# Editing a nanobody against a YdhG-like protein

An arginine reaches out from a loop of the target, a YdhG-like domain-containing protein from Micrococcales, offering both a positive charge and a long flank to lean on. Beside it lies a surface rich in aromatic rings and prolines. The binder is a nanobody with three binding loops, CDR1 to CDR3.

Target: MAPFETVEAYLSALSGPSRDAVERLRATILAELPGAEERISYGIPAFFVDGRVAMYVAGWKGHVSVYPIPEGDEAYAAETAPYVAGRGTLKFPLSAPLPLELVARTARLHLNRVRGTGQPAG

Starting nanobody: QVQLVESGGGLVQAGGSLRLSCTASGRTSNILDMAWFRQAPGKEREFLATVMLIFGITYYMDSVKGRFTISRDKGKNTVYLQMDSLKPEDTAVYYCTARRMGYDSTEYWGQGTQVTVSS

The two are predicted to dock like this:
Amino acid sequence: MAPFETVEAYLSALSGPSRDAVERLRATILAELPGAEERISYGIPAFFVDGRVAMYVAGWKGHVSVYPIPEGDEAYAAETAPYVAGRGTLKFPLSAPLPLELVARTARLHLNRVRGTGQPAG
Amino acid sequence: QVQLVESGGGLVQAGGSLRLSCTASGRTSNILDMAWFRQAPGKEREFLATVMLIFGITYYMDSVKGRFTISRDKGKNTVYLQMDSLKPEDTAVYYCTARRMGYDSTEYWGQGTQVTVSS
């Protein structure tokens, strides 16, 4: 079976609740990542800024996931703590409202990380 | 398929150090992360540390931060767990794991290596 070639094809393969959740994450992330390119990488949707991968999202039967967890301040760490699933993963259960403001902040932190590393080292 | 082979376990006195290694072989493309877990007798398996291969970013369980360091050899599909200041409470079987991401995530696990820390 060929892998999905587009994010749209990936989304079409998800169940209704999972697809709806990933679409909401996608819209939220894109609003925070100006000029981001979306494509499938490692079999799941990825968001690239300036040719560098900023983050991934994936839909599952009972949750959606975001990768990786960026470094943030103490408030961010406290707000993400309920969603940390280990291994650099934030899991958001479909049985609860999606914390879209937290997702937006996650995207902004990744934008800062990706563009910070674009500066000359020396 | 992905095969994971751990090495470096053994017996060490409290306060000592060990370095575990894990080498991935087979179909190793598209591995998102490689990680270490451990399981002590009578306890649930617990996450220790991971490295996200494409990002080079590491994450640690709070209880091992500062004592354990995960690193990788970019050229060899090998990750390491450096364990310093070992305590008898660190006695466990240590497992290497890898995740290939997709809509059906697949986790591969090594057979484990025993670490025993004597007082």

All structures here are computed, and effects come from comparing modelled interfaces, not from measurement. Numbering is sequential along each chain. Each variant is compared with the template, the best design so far. Edits are always in the nanobody.

## p.Phe55Leu/p.Tyr103Glu

What happens when CDR2 and CDR3 each give up a ring? The predicted effect is negative. In the template, Phe55 rests on the target's Val53, Tyr56 and Pro68, and Tyr103 on its Phe4. The variant has no reliable placement, so lost nonpolar contact is only a plausible cause.

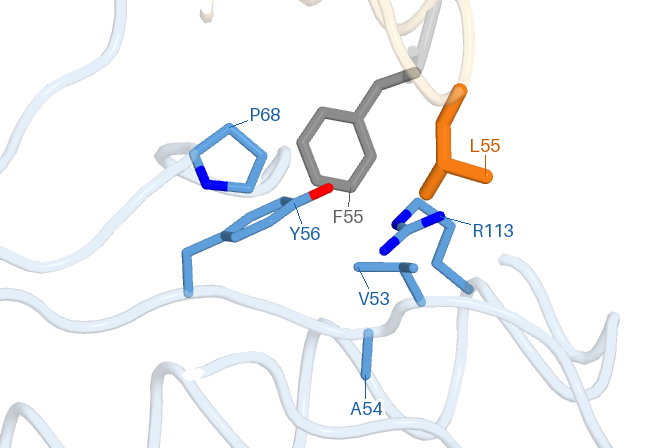
The p.Phe55Leu edit near Val53, Tyr56 and Pro68, with the old side chain gray, the new one orange and target residues blue. Dashes in these pictures mark polar contacts in a single prediction; the text goes by what most predictions agree on, which may be fewer bonds.

## p.Ala35Glu/p.Tyr59Val

How does an acid in CDR1 fare with a smaller residue in CDR2? The pair is predicted to impair binding severely. Ala35 touches the target's Arg87, while Tyr59 contacts Ile69 and Gly88 and hydrogen-bonds to the Ile69 backbone. Glutamate may be crowded, and valine lacks tyrosine's reach and hydroxyl, but the modelled complex is too uncertain to say.

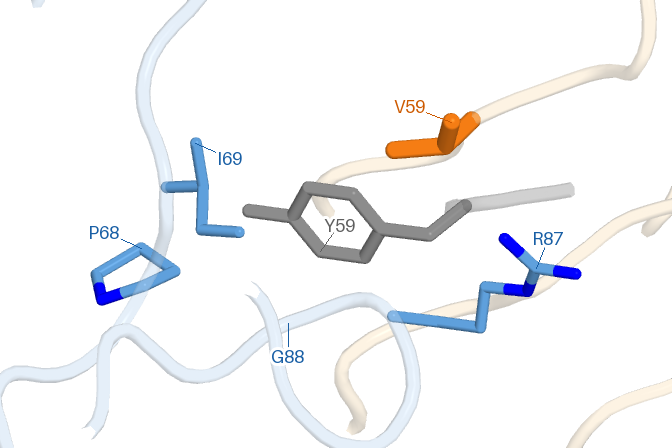
The p.Tyr59Val edit beside the target's Pro68, Ile69, Arg87 and Gly88.

## p.Ile54Val

Does one carbon in CDR2 matter? Removing it is predicted to improve binding, and this variant becomes the template. Isoleucine touches the target's Tyr42 and Val53, whereas valine touches Tyr42 and Tyr56. The shorter branch may settle more easily against the rings.

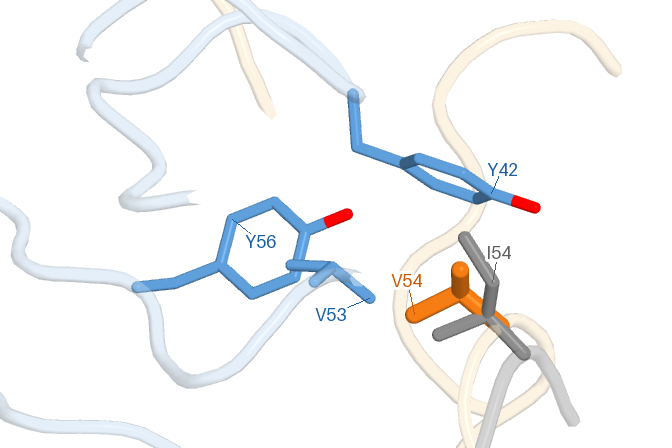
The p.Ile54Val edit among the target's Tyr42, Val53 and Tyr56.

## p.Leu32Arg/p.Tyr103Gln

What about polar side chains in CDR1 and CDR3? The predicted effect is strongly negative. Leu32 lies against the target's Tyr67, and Tyr103 against Met1 and Phe4. These greasy surroundings may suit polar groups poorly, though the variant gives no dependable structure to inspect.

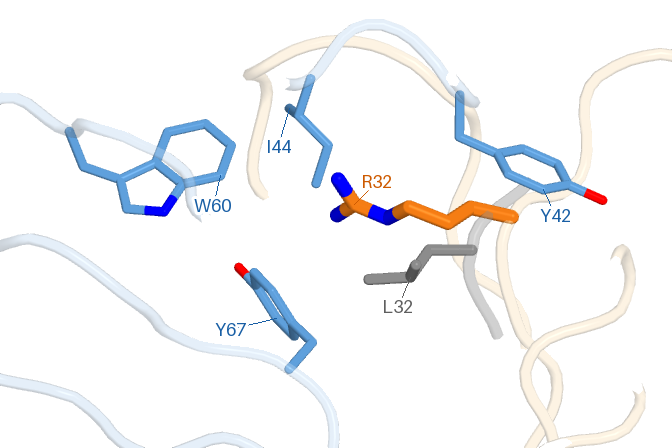
The p.Leu32Arg edit near the target's Tyr42, Ile44, Trp60 and Tyr67.

## p.Asn30Tyr

How does a ring do at this CDR1 position? It is predicted to impair binding. Asparagine touches the target's Tyr42, and tyrosine extends to Pro3 and Gly43 as well. The wider contact does not explain the loss.

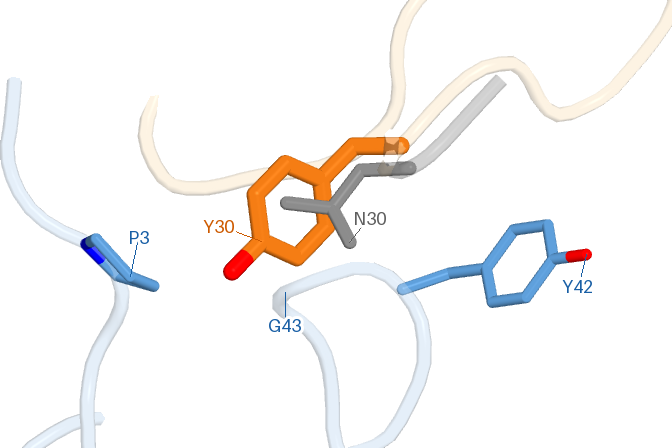
The p.Asn30Tyr edit with the target's Pro3, Tyr42 and Gly43.

## p.Leu32Phe/p.Ile57Met

What do a CDR1 ring and a flexible CDR2 side chain bring? The predicted effect is positive, and both edits join the template. Where leucine meets only the target's Tyr67, Phe32 also reaches Tyr42 and Tyr56, plausibly filling out an aromatic cluster. Ile57 grazes Pro68, while Met57 lies against it and Arg113. The pair comes out ahead even though the nanobody's Arg99 loses hydrogen bonds to Thr89 and the Arg87 backbone.

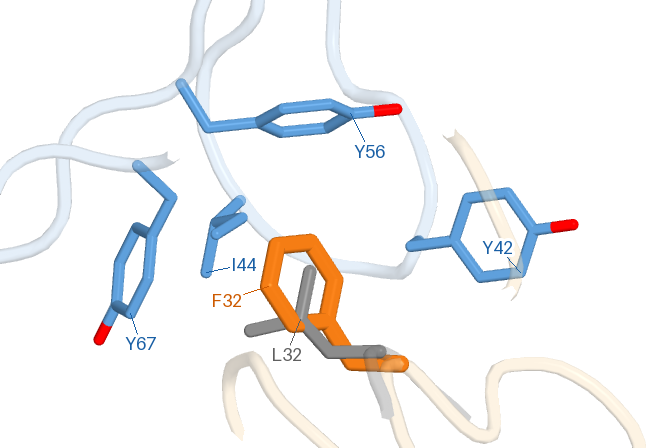
The p.Leu32Phe edit among the target's Tyr42, Ile44, Tyr56 and Tyr67.

## p.Thr50Met/p.Ala98Gly

What if CDR2 gains bulk while CDR3 loses a methyl? The predicted effect is negative. Position 50 still leans on the target's Arg87, and position 98 still only brushes it. The nanobody's Thr97 gains a hydrogen bond to Arg87 and Phe55 reaches Ala54, while Asn30 leaves Tyr42. These shifts offer no clear cause.

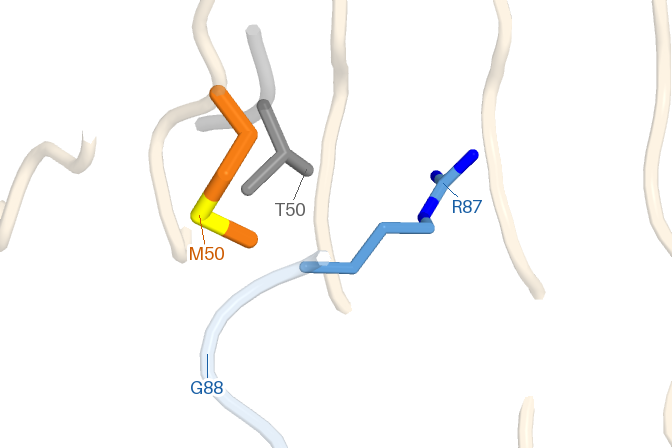
The p.Thr50Met edit beside the target's Arg87 and Gly88.

## p.Val54Ile/p.Met57Ile

What does restoring both CDR2 isoleucines do? It is predicted to impair binding. Ile57 keeps the target's Arg113 but loses Pro68, which flexible methionine may reach more easily. Ile54 touches Tyr42 and Tyr56 just as valine does, so contacts alone do not explain valine's earlier advantage.

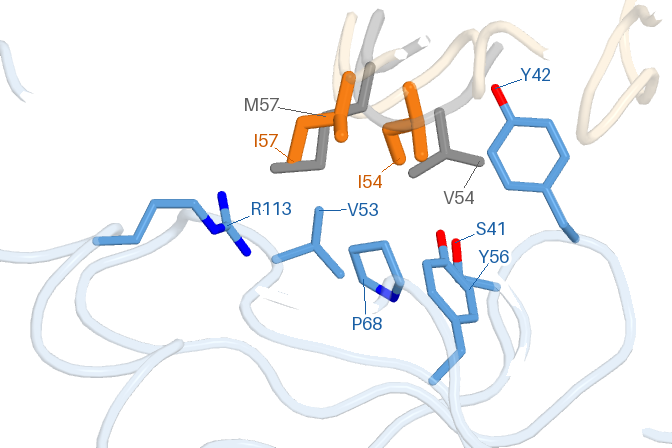
The p.Val54Ile/p.Met57Ile edits with the target's Tyr42, Tyr56, Pro68 and Arg113.

## p.Phe32Ile/p.Tyr103His

How do a branched CDR1 residue and a smaller CDR3 ring combine? The predicted effect is strongly negative. Ile32 holds the target's Tyr67 but loses Tyr42 and Tyr56. His103 keeps Phe4 and trades Met1 for Tyr10 and Leu14. The nanobody's Arg99 regains its hydrogen bonds, which evidently does not compensate.

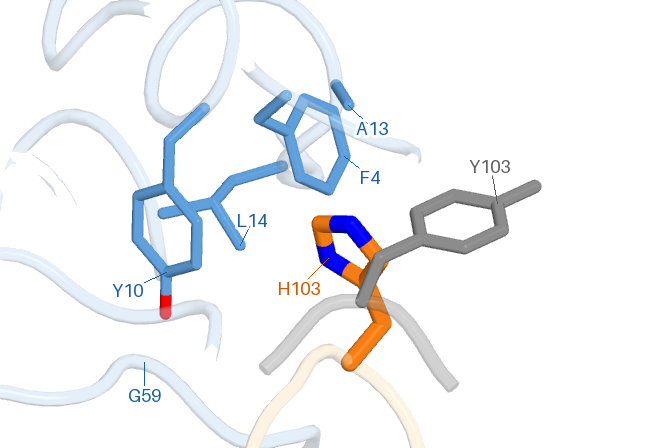
The p.Tyr103His edit near the target's Phe4, Tyr10 and Leu14, with the old binder laid onto the new pose.

## p.Met101Leu/p.Gly102Ile

What happens with adjacent branched side chains in CDR3? They are predicted to improve binding and are carried forward together. Met101 lies on the target's Ile44, Trp60 and Tyr67, whereas Leu101 turns to Pro3 and Tyr42. Ile102 takes over Ile44 and Trp60, which glycine hardly engages, and forms a backbone-to-backbone hydrogen bond with Tyr42. Nearby, Tyr103 gains Gly43 and Ser105 eases off Trp60. The loop appears to find a better seat.

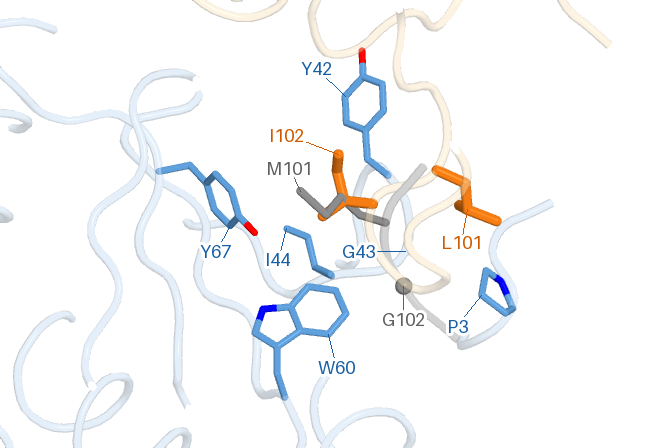
The p.Met101Leu/p.Gly102Ile edits among the target's Pro3, Tyr42, Ile44 and Trp60.

## p.Phe32Leu/p.Ile102Gly

What if these CDR1 and CDR3 positions revert? The change is predicted to impair binding sharply. Leu32 only skims the target's Tyr42, letting go of Tyr56 and Tyr67. Gly102 loses the backbone bond to Tyr42 and has no side chain to cover Ile44 and Trp60. Either loss could be responsible.

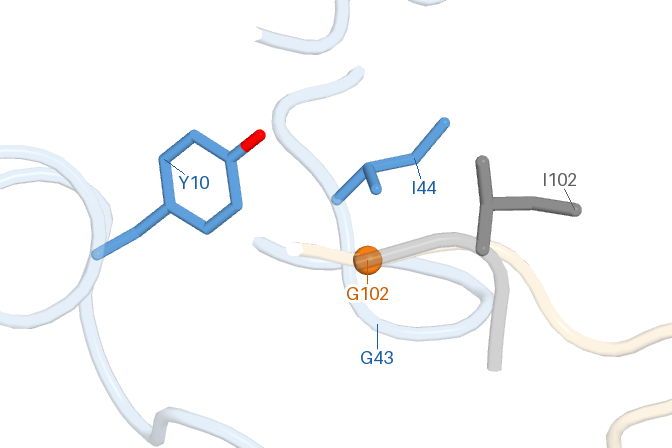
The p.Ile102Gly edit near the target's Tyr10, Gly43 and Ile44, with the old binder laid onto the new pose.

## p.Asp33Tyr

Can a ring stand in for the CDR1 acid? The predicted effect is strongly negative. Asp33 forms a salt bridge with the target's Arg87. Tyrosine touches and hydrogen-bonds to that arginine but cannot balance its charge, which probably matters with the nanobody's positive Arg99 so close. CDR3 also shifts: Leu101 moves from Tyr42 to Ile44, Trp60 and Tyr67, and Ile102 loses its backbone bond.

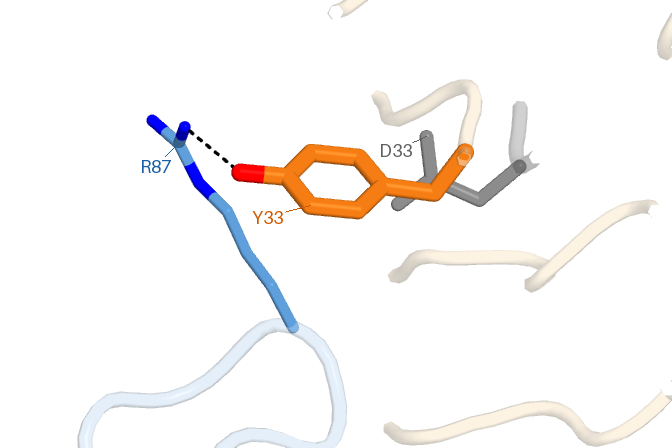
The p.Asp33Tyr edit facing the target's Arg87.

## p.Asn30Gly

Does this CDR1 position need a side chain? Removing it is predicted to impair binding. Both residues only graze the target's Tyr42, but Leu101 shifts again, and Ile102 loses Ile44 and its bond to Tyr42. Since tyrosine also fares worse here, asparagine may help by shaping the loop.

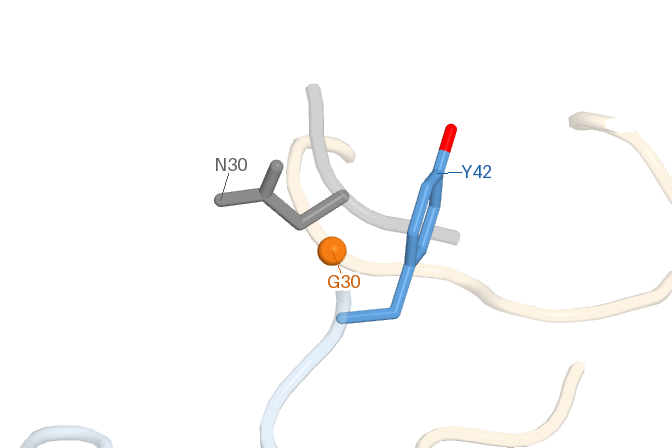
The p.Asn30Gly edit beside the target's Tyr42, with the old binder laid onto the new pose.

## p.Ser105Ala

What does dropping a CDR3 hydroxyl do? The predicted effect is negative. Alanine sits more closely against the target's Trp60 than serine does, yet Leu101 leaves Tyr42, and Ile102 again loses Ile44 and its backbone bond. The local gain may cost the loop its seat.

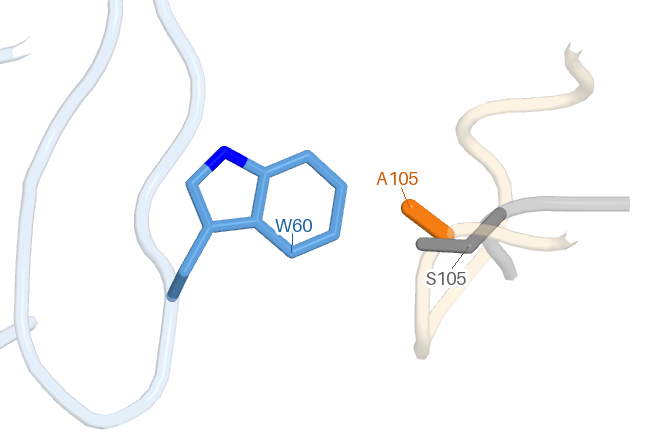
The p.Ser105Ala edit next to the target's Trp60.

## p.Phe32Leu/p.Tyr103Gly

How does the template respond to losing rings from CDR1 and CDR3? This is predicted to impair binding greatly. Leu32 retains only the target's Tyr67. Tyr103 covers Pro3, Phe4 and Gly43 and has its own backbone bond with Tyr42, all of which glycine exchanges for a faint touch on Met1. The nanobody's residues 101 and 102 also lose their hold on Tyr42.

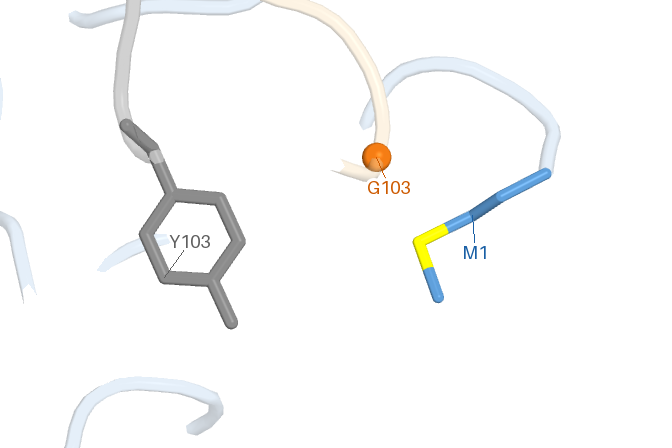
The p.Tyr103Gly edit near the target's Met1, with the old binder laid onto the new pose.

## p.Phe32Pro

Can proline's ring replace an aromatic one in CDR1? The predicted effect is strongly negative, and no trustworthy arrangement emerges. Proline is probably too short to span the target's Tyr42, Tyr56 and Tyr67, and it may also distort the loop.

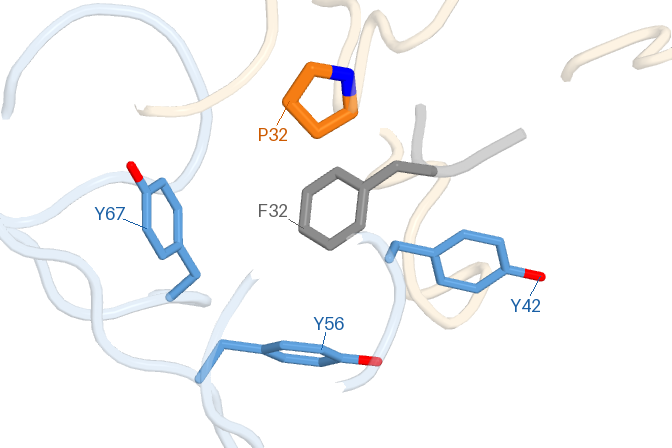
The p.Phe32Pro edit with the target's Tyr42, Tyr56 and Tyr67.

## p.Phe32Leu

What does leucine do here on its own? It is predicted to impair binding severely. It keeps the target's Tyr67 but loses Tyr42 and Tyr56, while the nanobody's Leu101 and Ile102 release Tyr42. This isolates the value of Phe32. It also means that the paired variants containing Leu32 say little about their second edits.

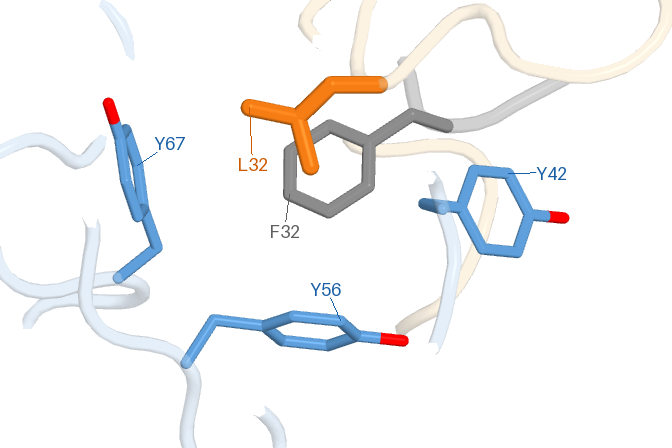
The p.Phe32Leu edit among the target's Tyr42, Tyr56 and Tyr67.

## What this target wants

The best design carries p.Leu32Phe/p.Ile54Val/p.Ile57Met/p.Met101Leu/p.Gly102Ile. It is predicted to bind far better than the start, with a confidently modelled interface.

Final nanobody: QVQLVESGGGLVQAGGSLRLSCTASGRTSNIFDMAWFRQAPGKEREFLATVMLVFGMTYYMDSVKGRFTISRDKGKNTVYLQMDSLKPEDTAVYYCTARRLIYDSTEYWGQGTQVTVSS

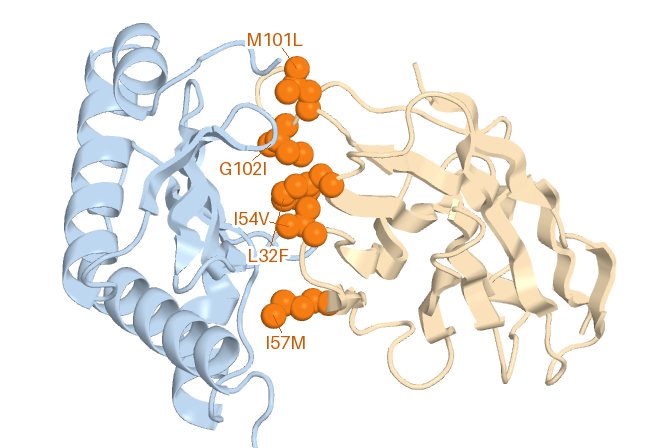
The final complex, target pale blue and binder pale orange, with side chains that differ from the start as orange spheres.

The predictions favor phenylalanine at nanobody position 32, spanning the target's Tyr42, Tyr56 and Tyr67, and an acid at 33 to pair with Arg87. They prefer compact valine at 54. Single edits support each of these choices.

Paired edits give less certain support to flexible Met57 against the target's Pro68 and Arg113, and to branched, nonpolar Leu101 and Ile102, with the latter covering Ile44 and Trp60. The same caution applies to keeping the rings at 55, 59 and 103.

The predictions argue against nonaromatic replacements at 32, against losing the charge at 33, and against edits that unseat CDR3 from the target's Tyr42 backbone, even at peripheral positions such as 30 and 105. An extra contact or hydrogen bond elsewhere is no guarantee of better predicted binding.